# Tuning a minibinder against an ester cyclase

The target was an ester cyclase from Actinomycetes, and the starting design was an 85-residue minibinder. All structures and binding effects described here are model predictions, not experimental findings.

Target sequence: MHADFRNHTASPGQSPGRDGVRVATEALHAAFSDFQVELLHCIGADDVVSTHKVFRGRHTGEWFGVPASGRPVEFAIMDITRYRDGLMVEHWAVADALTLLHQTGALG

Starting binder: GEDEVEEVRVRIFRDPLTGDLLLVIFIFTKKNLYAIVYKVNPDGTLTFLVVIIIKRDNKFIVDPAFTEKFYSTKEKDYIYFLFLI

Predicted structure:
């Protein structure tokens, strides 16, 4: 990951830099057990790679203020990442947060 | 269908963001690639982190260099490639 890395879709209050990725990754592992990522689509062109992937796990820890539900979760993520000299330099992502919130019971 | 194991590779990486040692078990089956990722704790025990799953016949993975980068010790970013949100 490049020293000048930027996540253009970082959450409010999250650093857009490398440290923000570290914090977000730690939060994922704290919130979800039996964690799995399945890569469904991967398309590369020039210095850009786009992925469509599914995150699966069990909601055993707090996630963005939502208490652990113990429920299984499965939600999609689509992203675009730009590379420079074989290192990540820019990132954009969309996650299906509505599905995730429904699965945890946070939306009733 | 039985999904037979064809090859197993084991690699150790330094996580460039946390400094943790990661032990990764790559399992090549007839149908799939699995990467089982563990954190190596200071006492030598392992903490499970994630299983990464890629279907080997997936025609929608069209970057052949991705596979080489995934297995290469020179390209440490491939783990974060799959975790970014």

The binder's fourth strand paired with a target strand, with Val51 and Ile53 hydrogen-bonding to the backbone of target Phe35, Val37 and Leu39. The following binder loop continued along target Leu40 to Ile43. The binder's second helix and tail lay against the target's sheet and a neighboring helix, which binder Leu17 also touched.

Each round mutated the running best, and mutations were carried forward only if the variant was predicted to bind better.

## Round 1: Val62Leu + Phe81Gln

Binder Val62 made a backbone bond with target Cys42 and touched Ile43, while binder Phe81 rested against target Val49, Thr51 and Met88. The model flagged a possible affinity gain, and this became the running best.

Leu62 added a backbone bond to target Gly44. Gln81 hydrogen-bonded to target Asp79, Thr81, Tyr83 and the Val49 backbone. An amide may suit that polar patch better than a phenyl ring, though either mutation could have helped.

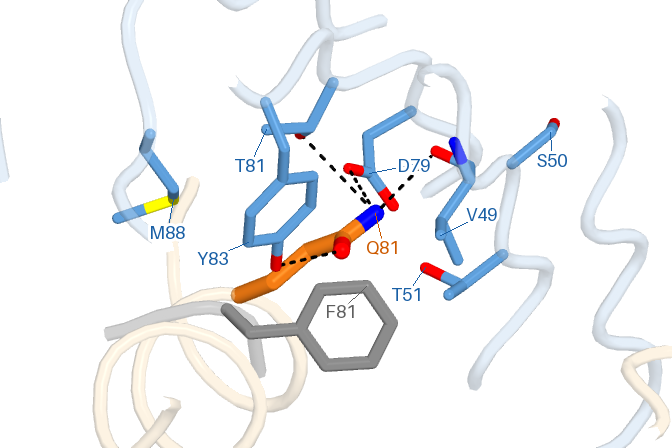
Phe81Gln near target Val49, Asp79, Thr81 and Tyr83, with the old side chain gray, the new one orange and target residues blue. Each close-up shows one of several predicted models, with close polar atoms joined by dashes; the text goes by what most predictions agree on, which may be fewer bonds.

## Round 2: Phe60Ser + Asp63Asn

Binder Phe60 lay against target His41 and shared a backbone bond with Cys42; binder Asp63 touched target Gly44. On predicted binding, the advantage went to the running best.

Ser60 kept the backbone bond and hydrogen-bonded to target His41, but Asn63 had no lasting contact. A small hydroxyl may not have made up for the ring's broad surface.

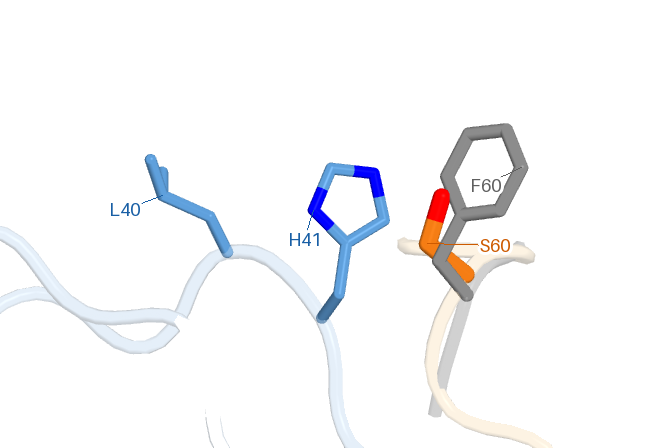
Phe60Ser beside target Leu40 and His41.

## Round 3: Asp77Glu + Gln81Lys

Binder Asp77 hydrogen-bonded to the backbone of target Met1 and Met88, and binder Gln81 sat in the polar patch. Relative to the running best, the pair weakened the predicted association.

Glu77 kept its hydrogen bonds but packed less extensively. Lys81 formed a salt bridge with target Asp79 while giving up bonds to Val49 and Tyr83. The patch may reward a network of hydrogen bonds more than a charge pair.

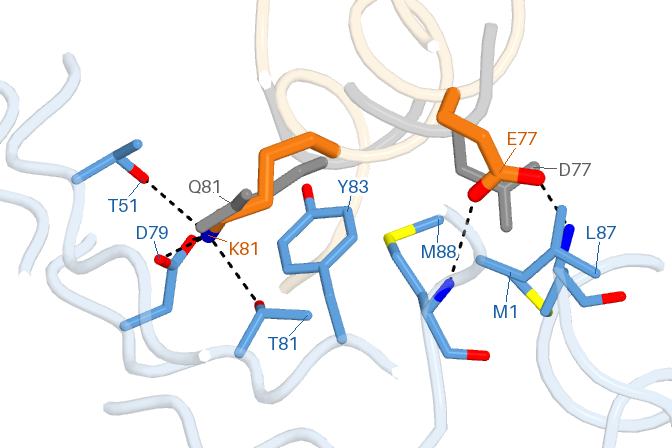
Asp77Glu + Gln81Lys among target Met1, Asp79, Thr81, Tyr83 and Met88.

## Round 4: Leu49Ile + Leu84Asp

Binder Leu49 met target His29, and binder Leu84 nestled against target Met88 and His91. As modeled, the pair appeared to impair binding severely.

No reliable docking emerged, so there were no new contacts to read. Burying a carboxylate where leucine had been is a plausible cause.

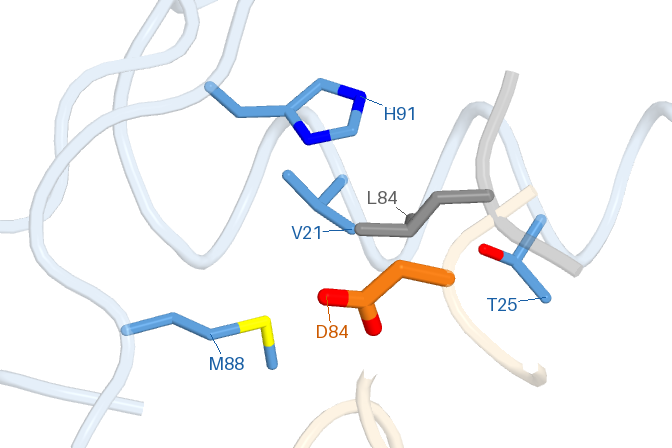
Leu84Asp with target Val21, Thr25, Met88 and His91.

## Round 5: Leu49Thr + Val51His

Binder Leu49 leaned on target His29, while binder Val51 paired with the backbone of target Phe35 and Val37. The variant was predicted to be a poorer binder than the running best.

The backbone bonds at both positions survived, but Thr49 no longer packed against target His29. Losing that nonpolar contact may have contributed.

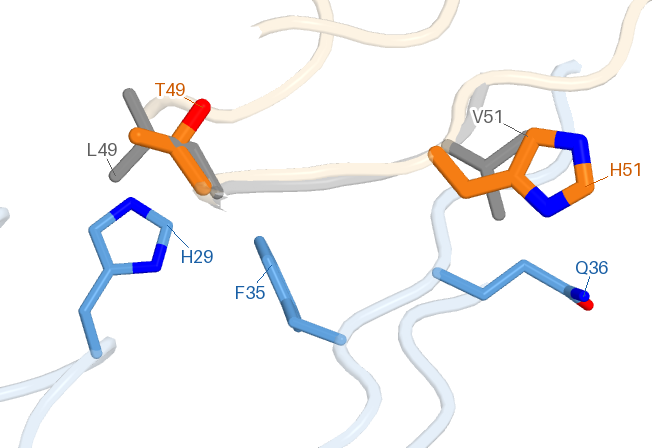
Leu49Thr + Val51His near target His29, Phe35 and Gln36.

## Round 6: Ile53Phe + Leu84Lys

Binder Ile53 paired with target Val37 and Leu39 and touched Glu38; binder Leu84 contacted target Met88 and His91. The prediction flagged a possible large loss of affinity.

The model could not place this binder with confidence. Both charges at binder position 84 had now fared badly, suggesting a need for a nonpolar residue, although the bulkier Phe53 could also have disturbed the strand.

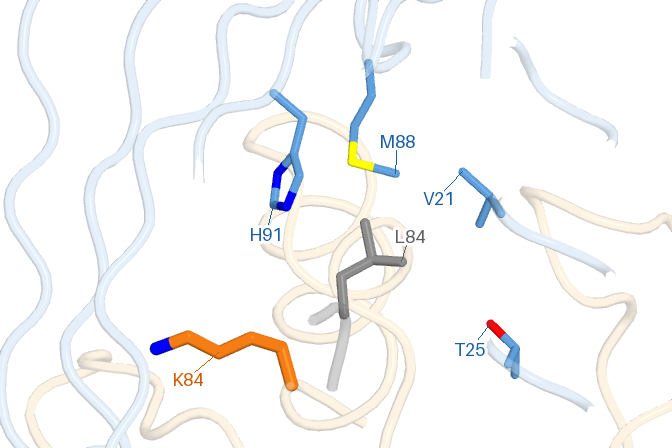
Leu84Lys, overlaid on the earlier design's pose, with target Val21, Thr25, Met88 and His91.

## Round 7: Phe60Leu + Leu82Ile

Binder Phe60 covered target His41, and binder Leu82 touched target Leu39. The computed comparison favored the running best by a wide margin.

The bound arrangement was too uncertain to interpret. Both swaps preserved hydrophobicity, so shape may have mattered, through either the lost ring or isoleucine's branching within a helix.

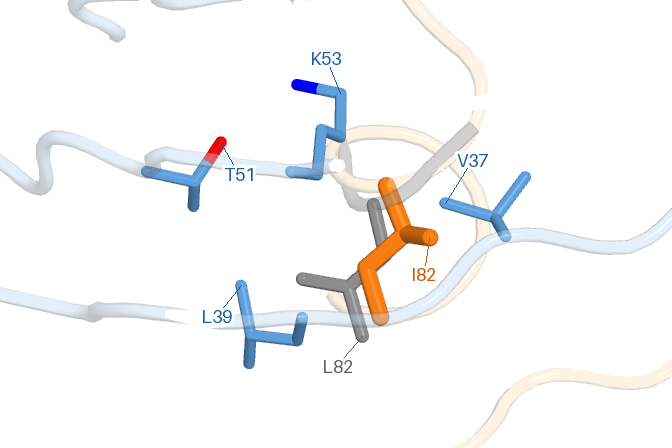
Leu82Ile near target Val37, Leu39, Thr51 and Lys53.

## Round 8: Asp77Phe + Leu84Ile

Binder Asp77 held the backbone of target Met1 and Met88, with binder Leu84 beside target Met88 and His91. Together, the mutations weakened the modeled association.

Ile84 retained those neighbors and added target Val21. Phe77, unable to hydrogen-bond through its side chain, touched only target Tyr83, and binder Asn58 and Phe60 lost their bonds too. The missing aspartate seemed the likelier cause.

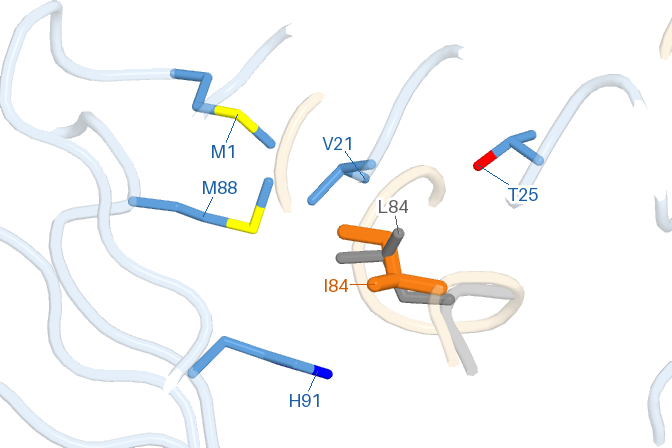
Leu84Ile with target Val21, Thr25, Met88 and His91.

## Round 9: Ile52Thr + Leu62Ala

Binder Ile52 grazed target Val37, whereas binder Leu62 bonded to the backbone of target Cys42 and Gly44 and touched Ile43. In the model, binding was strongly impaired.

Thr52 remained marginal, but Ala62 disengaged and binder Phe60 lost its bond to target Cys42. A larger side chain at 62 may hold the loop where its backbone can pair.

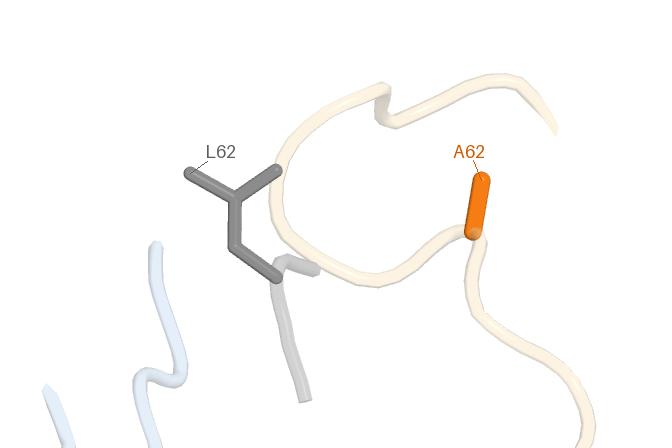
Leu62Ala, with the old binder overlaid on the new pose and no target residue near enough to draw.

## Round 10: Leu17Phe + Lys55Arg

Binder Leu17 touched target Met1, Arg18 and Val21, and binder Lys55 only brushed target Glu38. The variant was expected to bind less well than the running best.

The binder shifted. Phe17 now met target Val21, Thr25 and Met88, binder Asp20 approached the like-charged target Glu26, and binder Phe60 left target His41. Accommodating the larger ring may have forced the move.

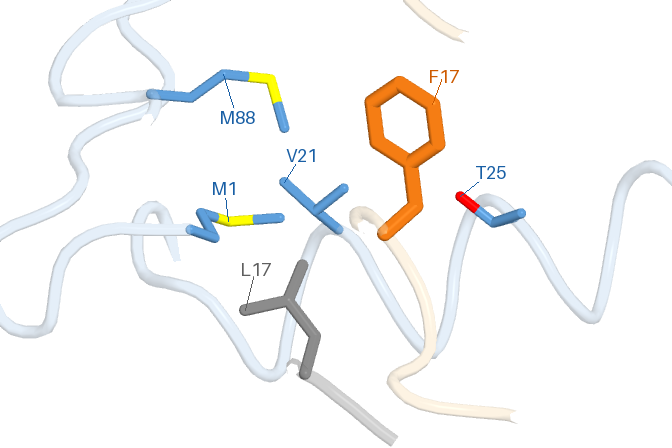
Leu17Phe near target Met1, Val21, Thr25 and Met88, with the old binder overlaid on the new pose.

## Round 11: Ile52Leu + Phe66Glu

Binder Ile52 had only a glancing contact with target Val37, while binder Phe66 sat against target Leu39. The model pointed to a possible steep drop in affinity.

Leu52 packed against target Val37, but Glu66 found no stable partner and binder Asn58 lost its hydrogen bonds. A carboxylate was probably a poor cover for the greasy target Leu39.

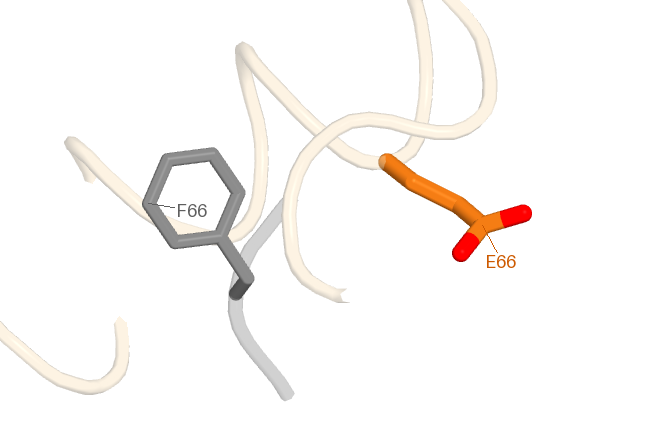
Phe66Glu, with the old binder overlaid on the new pose and no target residue within drawing range.

## Round 12: Phe60Lys + Tyr78Phe

Binder Phe60 engaged target His41 and Cys42, and binder Tyr78 touched target Val49. The running best held the advantage in predicted binding.

Phe78 kept its contact and added target Cys42. Lys60 still reached target His41 but lost the backbone bond, perhaps because a flexible chain positioned the loop less well.

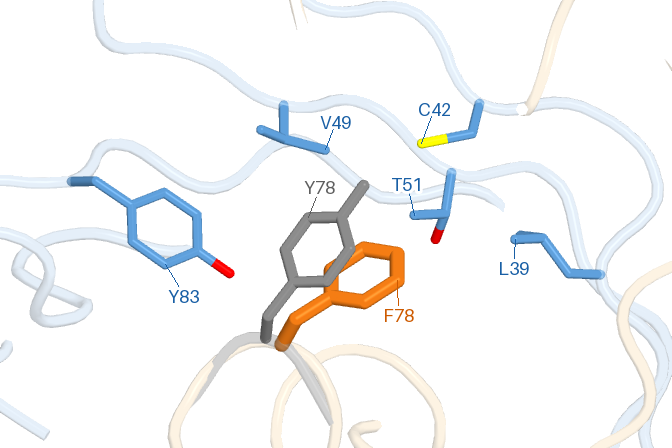
Tyr78Phe near target Leu39, Cys42, Val49 and Tyr83.

## Round 13: Asp63Arg + Phe83Ile

Binder Asp63 touched target Gly44, and binder Phe83 skimmed target Thr25, Leu28, Phe35, Val37 and Phe55. The pair left the predicted association about the same and was not kept.

Arg63 reached target Val49, while Ile83 stayed in loose contact. Both sites may be tolerant, or their effects may have canceled.

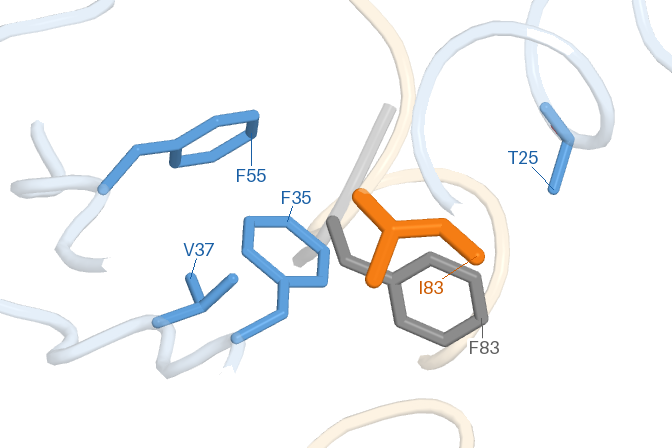
Phe83Ile among target Thr25, Phe35, Val37 and Phe55.

## Round 14: Tyr80Arg + Gln81His

Binder Tyr80 hardly reached target Met88, while binder Gln81 bonded to target Val49, Asp79, Thr81 and Tyr83. As modeled, the pair appeared to enhance binding, and it became the running best.

Arg80 settled against target Met88. His81 kept the bonds to target Asp79, Thr81 and Tyr83, traded the Val49 bond for a backbone-mediated one with Lys53, and packed against Thr51 and Met88. Histidine plausibly combined phenylalanine's flat surface with glutamine's polarity, though Arg80 may share the credit.

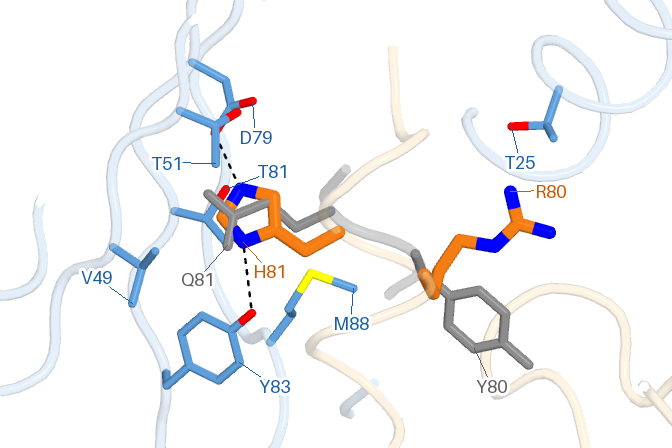
Tyr80Arg + Gln81His with target Val49, Thr51, Asp79, Thr81, Tyr83 and Met88.

## Round 15: Leu17Ile + Val51Arg

Binder Leu17 now touched target Met1, Val21, Arg22 and Thr25; binder Val51 still paired with target Phe35 and Val37. The prediction made this a poorer binder than the running best.

Both positions kept their contacts, and Arg51 added a hydrogen bond to target Gln36. Some packing elsewhere slipped, but the contacts offered no clear explanation.

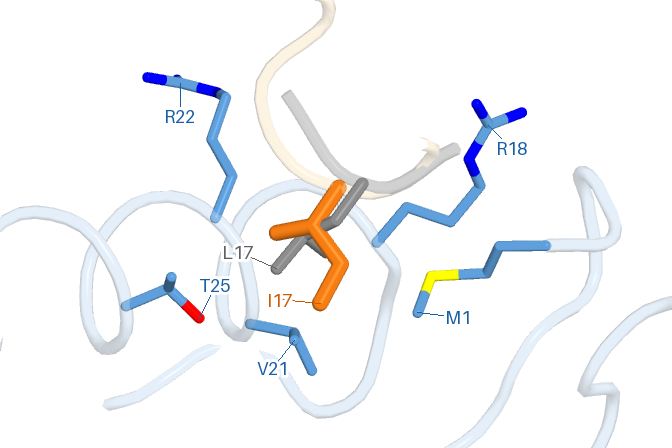
Leu17Ile near target Met1, Val21, Arg22 and Thr25.

## Round 16: Val51Arg + Asn58Phe

Binder Val51 lay in the paired strand, and binder Asn58 hydrogen-bonded to the backbone of target Leu39 and Leu40. The model flagged a possible major affinity loss.

Arg51 again bonded to target Gln36. Phe58 spread over target Leu39 to Cys42 without hydrogen bonds, and binder Phe60 lost its usual contacts. The deeper fall than in round 15 suggested that this exposed backbone needed a polar partner.

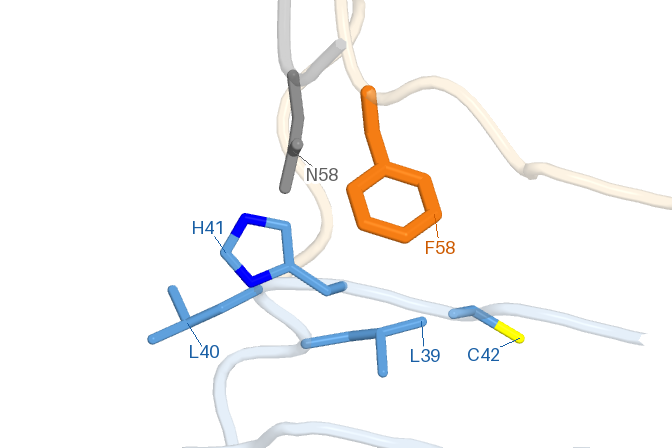
Asn58Phe along target Leu39, Leu40, His41 and Cys42.

## Round 17: Leu17His + Phe60Tyr

Binder Leu17 rested on the target helix around Val21, and binder Phe60 on target His41. Predicted binding strongly favored the running best.

His17 touched only target Met1 and Arg18, while Tyr60 lost the backbone bond to target Cys42. Rings at 17 may fit the helix poorly, and even an added hydroxyl at 60 may unsettle the loop.

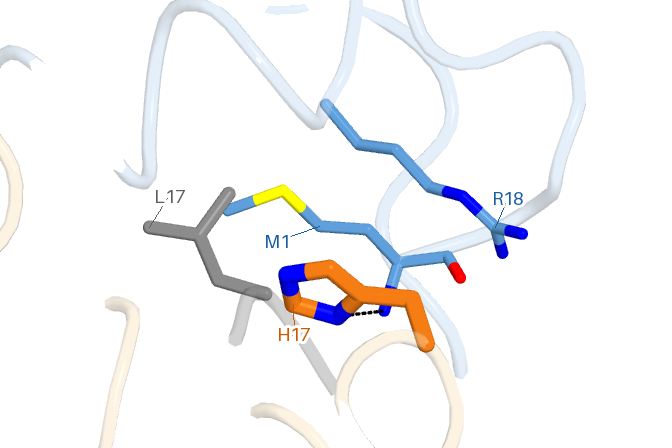
Leu17His near target Met1 and Arg18, with the old binder overlaid on the new pose.

## Round 18: Val51Arg + Ala65Gln

Binder Val51 bonded to the backbone of target Phe35 and Val37, while binder Ala65 had no persistent target contact. The computed association was weaker than the running best's.

Arg51 preserved the pairing, Gln65 stayed off the target, and binder Leu62 lost its bond to target Gly44. Every replacement of Val51 had accompanied a predicted loss, possibly reflecting valine's preference for strands.

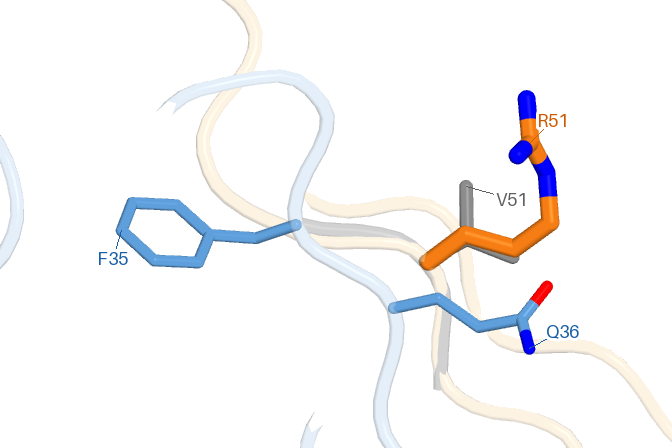
Val51Arg beside target Phe35 and Gln36.

## Round 19: Ile61Val + Phe83Ile

Binder Ile61 touched target Leu39, and binder Phe83 lightly brushed target His29, Val37, Lys53 and Phe55. In the model, the pair appeared to impair binding.

Val61 added contacts with target His41 and Cys42, but binder Leu62 lost its backbone bonds, and Ile83 remained loose. Since Phe83Ile had been part of a tie in round 13, a loop rearranged around Val61 seemed the likelier cause.

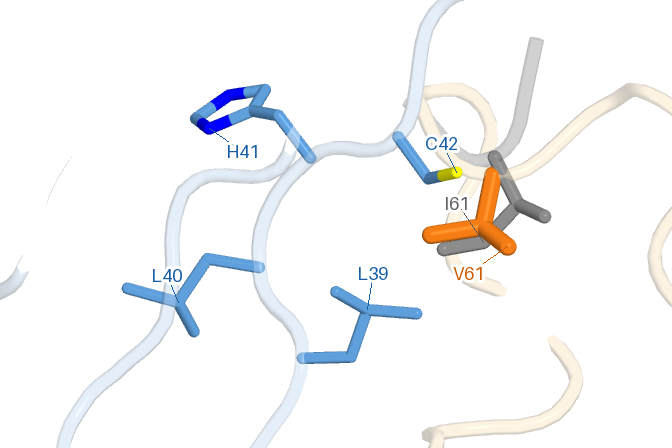
Ile61Val along target Leu39, Leu40, His41 and Cys42.

## What this target wants

The best design came from round 14. It carried Val62Leu + Tyr80Arg + Phe81His, had a confidently modeled interface, and was predicted to bind far better than the start.

Final binder: GEDEVEEVRVRIFRDPLTGDLLLVIFIFTKKNLYAIVYKVNPDGTLTFLVVIIIKRDNKFILDPAFTEKFYSTKEKDYIRHLFLI

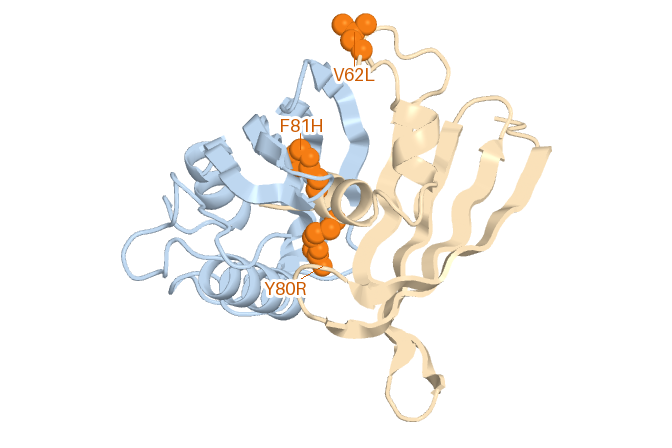
The final complex, with the target pale blue, the binder pale orange and side chains that differ from the start as orange spheres.

Mutations came in pairs, so lessons about single positions are inferences. The predictions favored continuous backbone pairing along target Phe35 to Gly44, supplied by binder Val51, Ile53, Phe60 and Leu62. They also favored small polar side chains facing exposed target backbone: binder Asn58 at target Leu39 and Leu40, and binder Asp77 at target Met1 and Met88.

At the patch of target Asp79, Thr81 and Tyr83, the predictions preferred a side chain able to both donate and accept hydrogen bonds at binder position 81, with histidine, alongside Arg80, faring best. Elsewhere they favored well-fitted nonpolar residues: binder Leu17 on the target helix, Leu49 at target His29, Phe60 at target His41, Phe66 and Leu82 at target Leu39, and Leu84 by target Met88 and His91.

The predictions argued against charges at binder positions 66 and 84, rings at 17, 58 and 77, alanine at 62, and replacing Val51 or Phe60. Extra side-chain contacts generally did not pay when the loop's backbone bonds to the target were lost.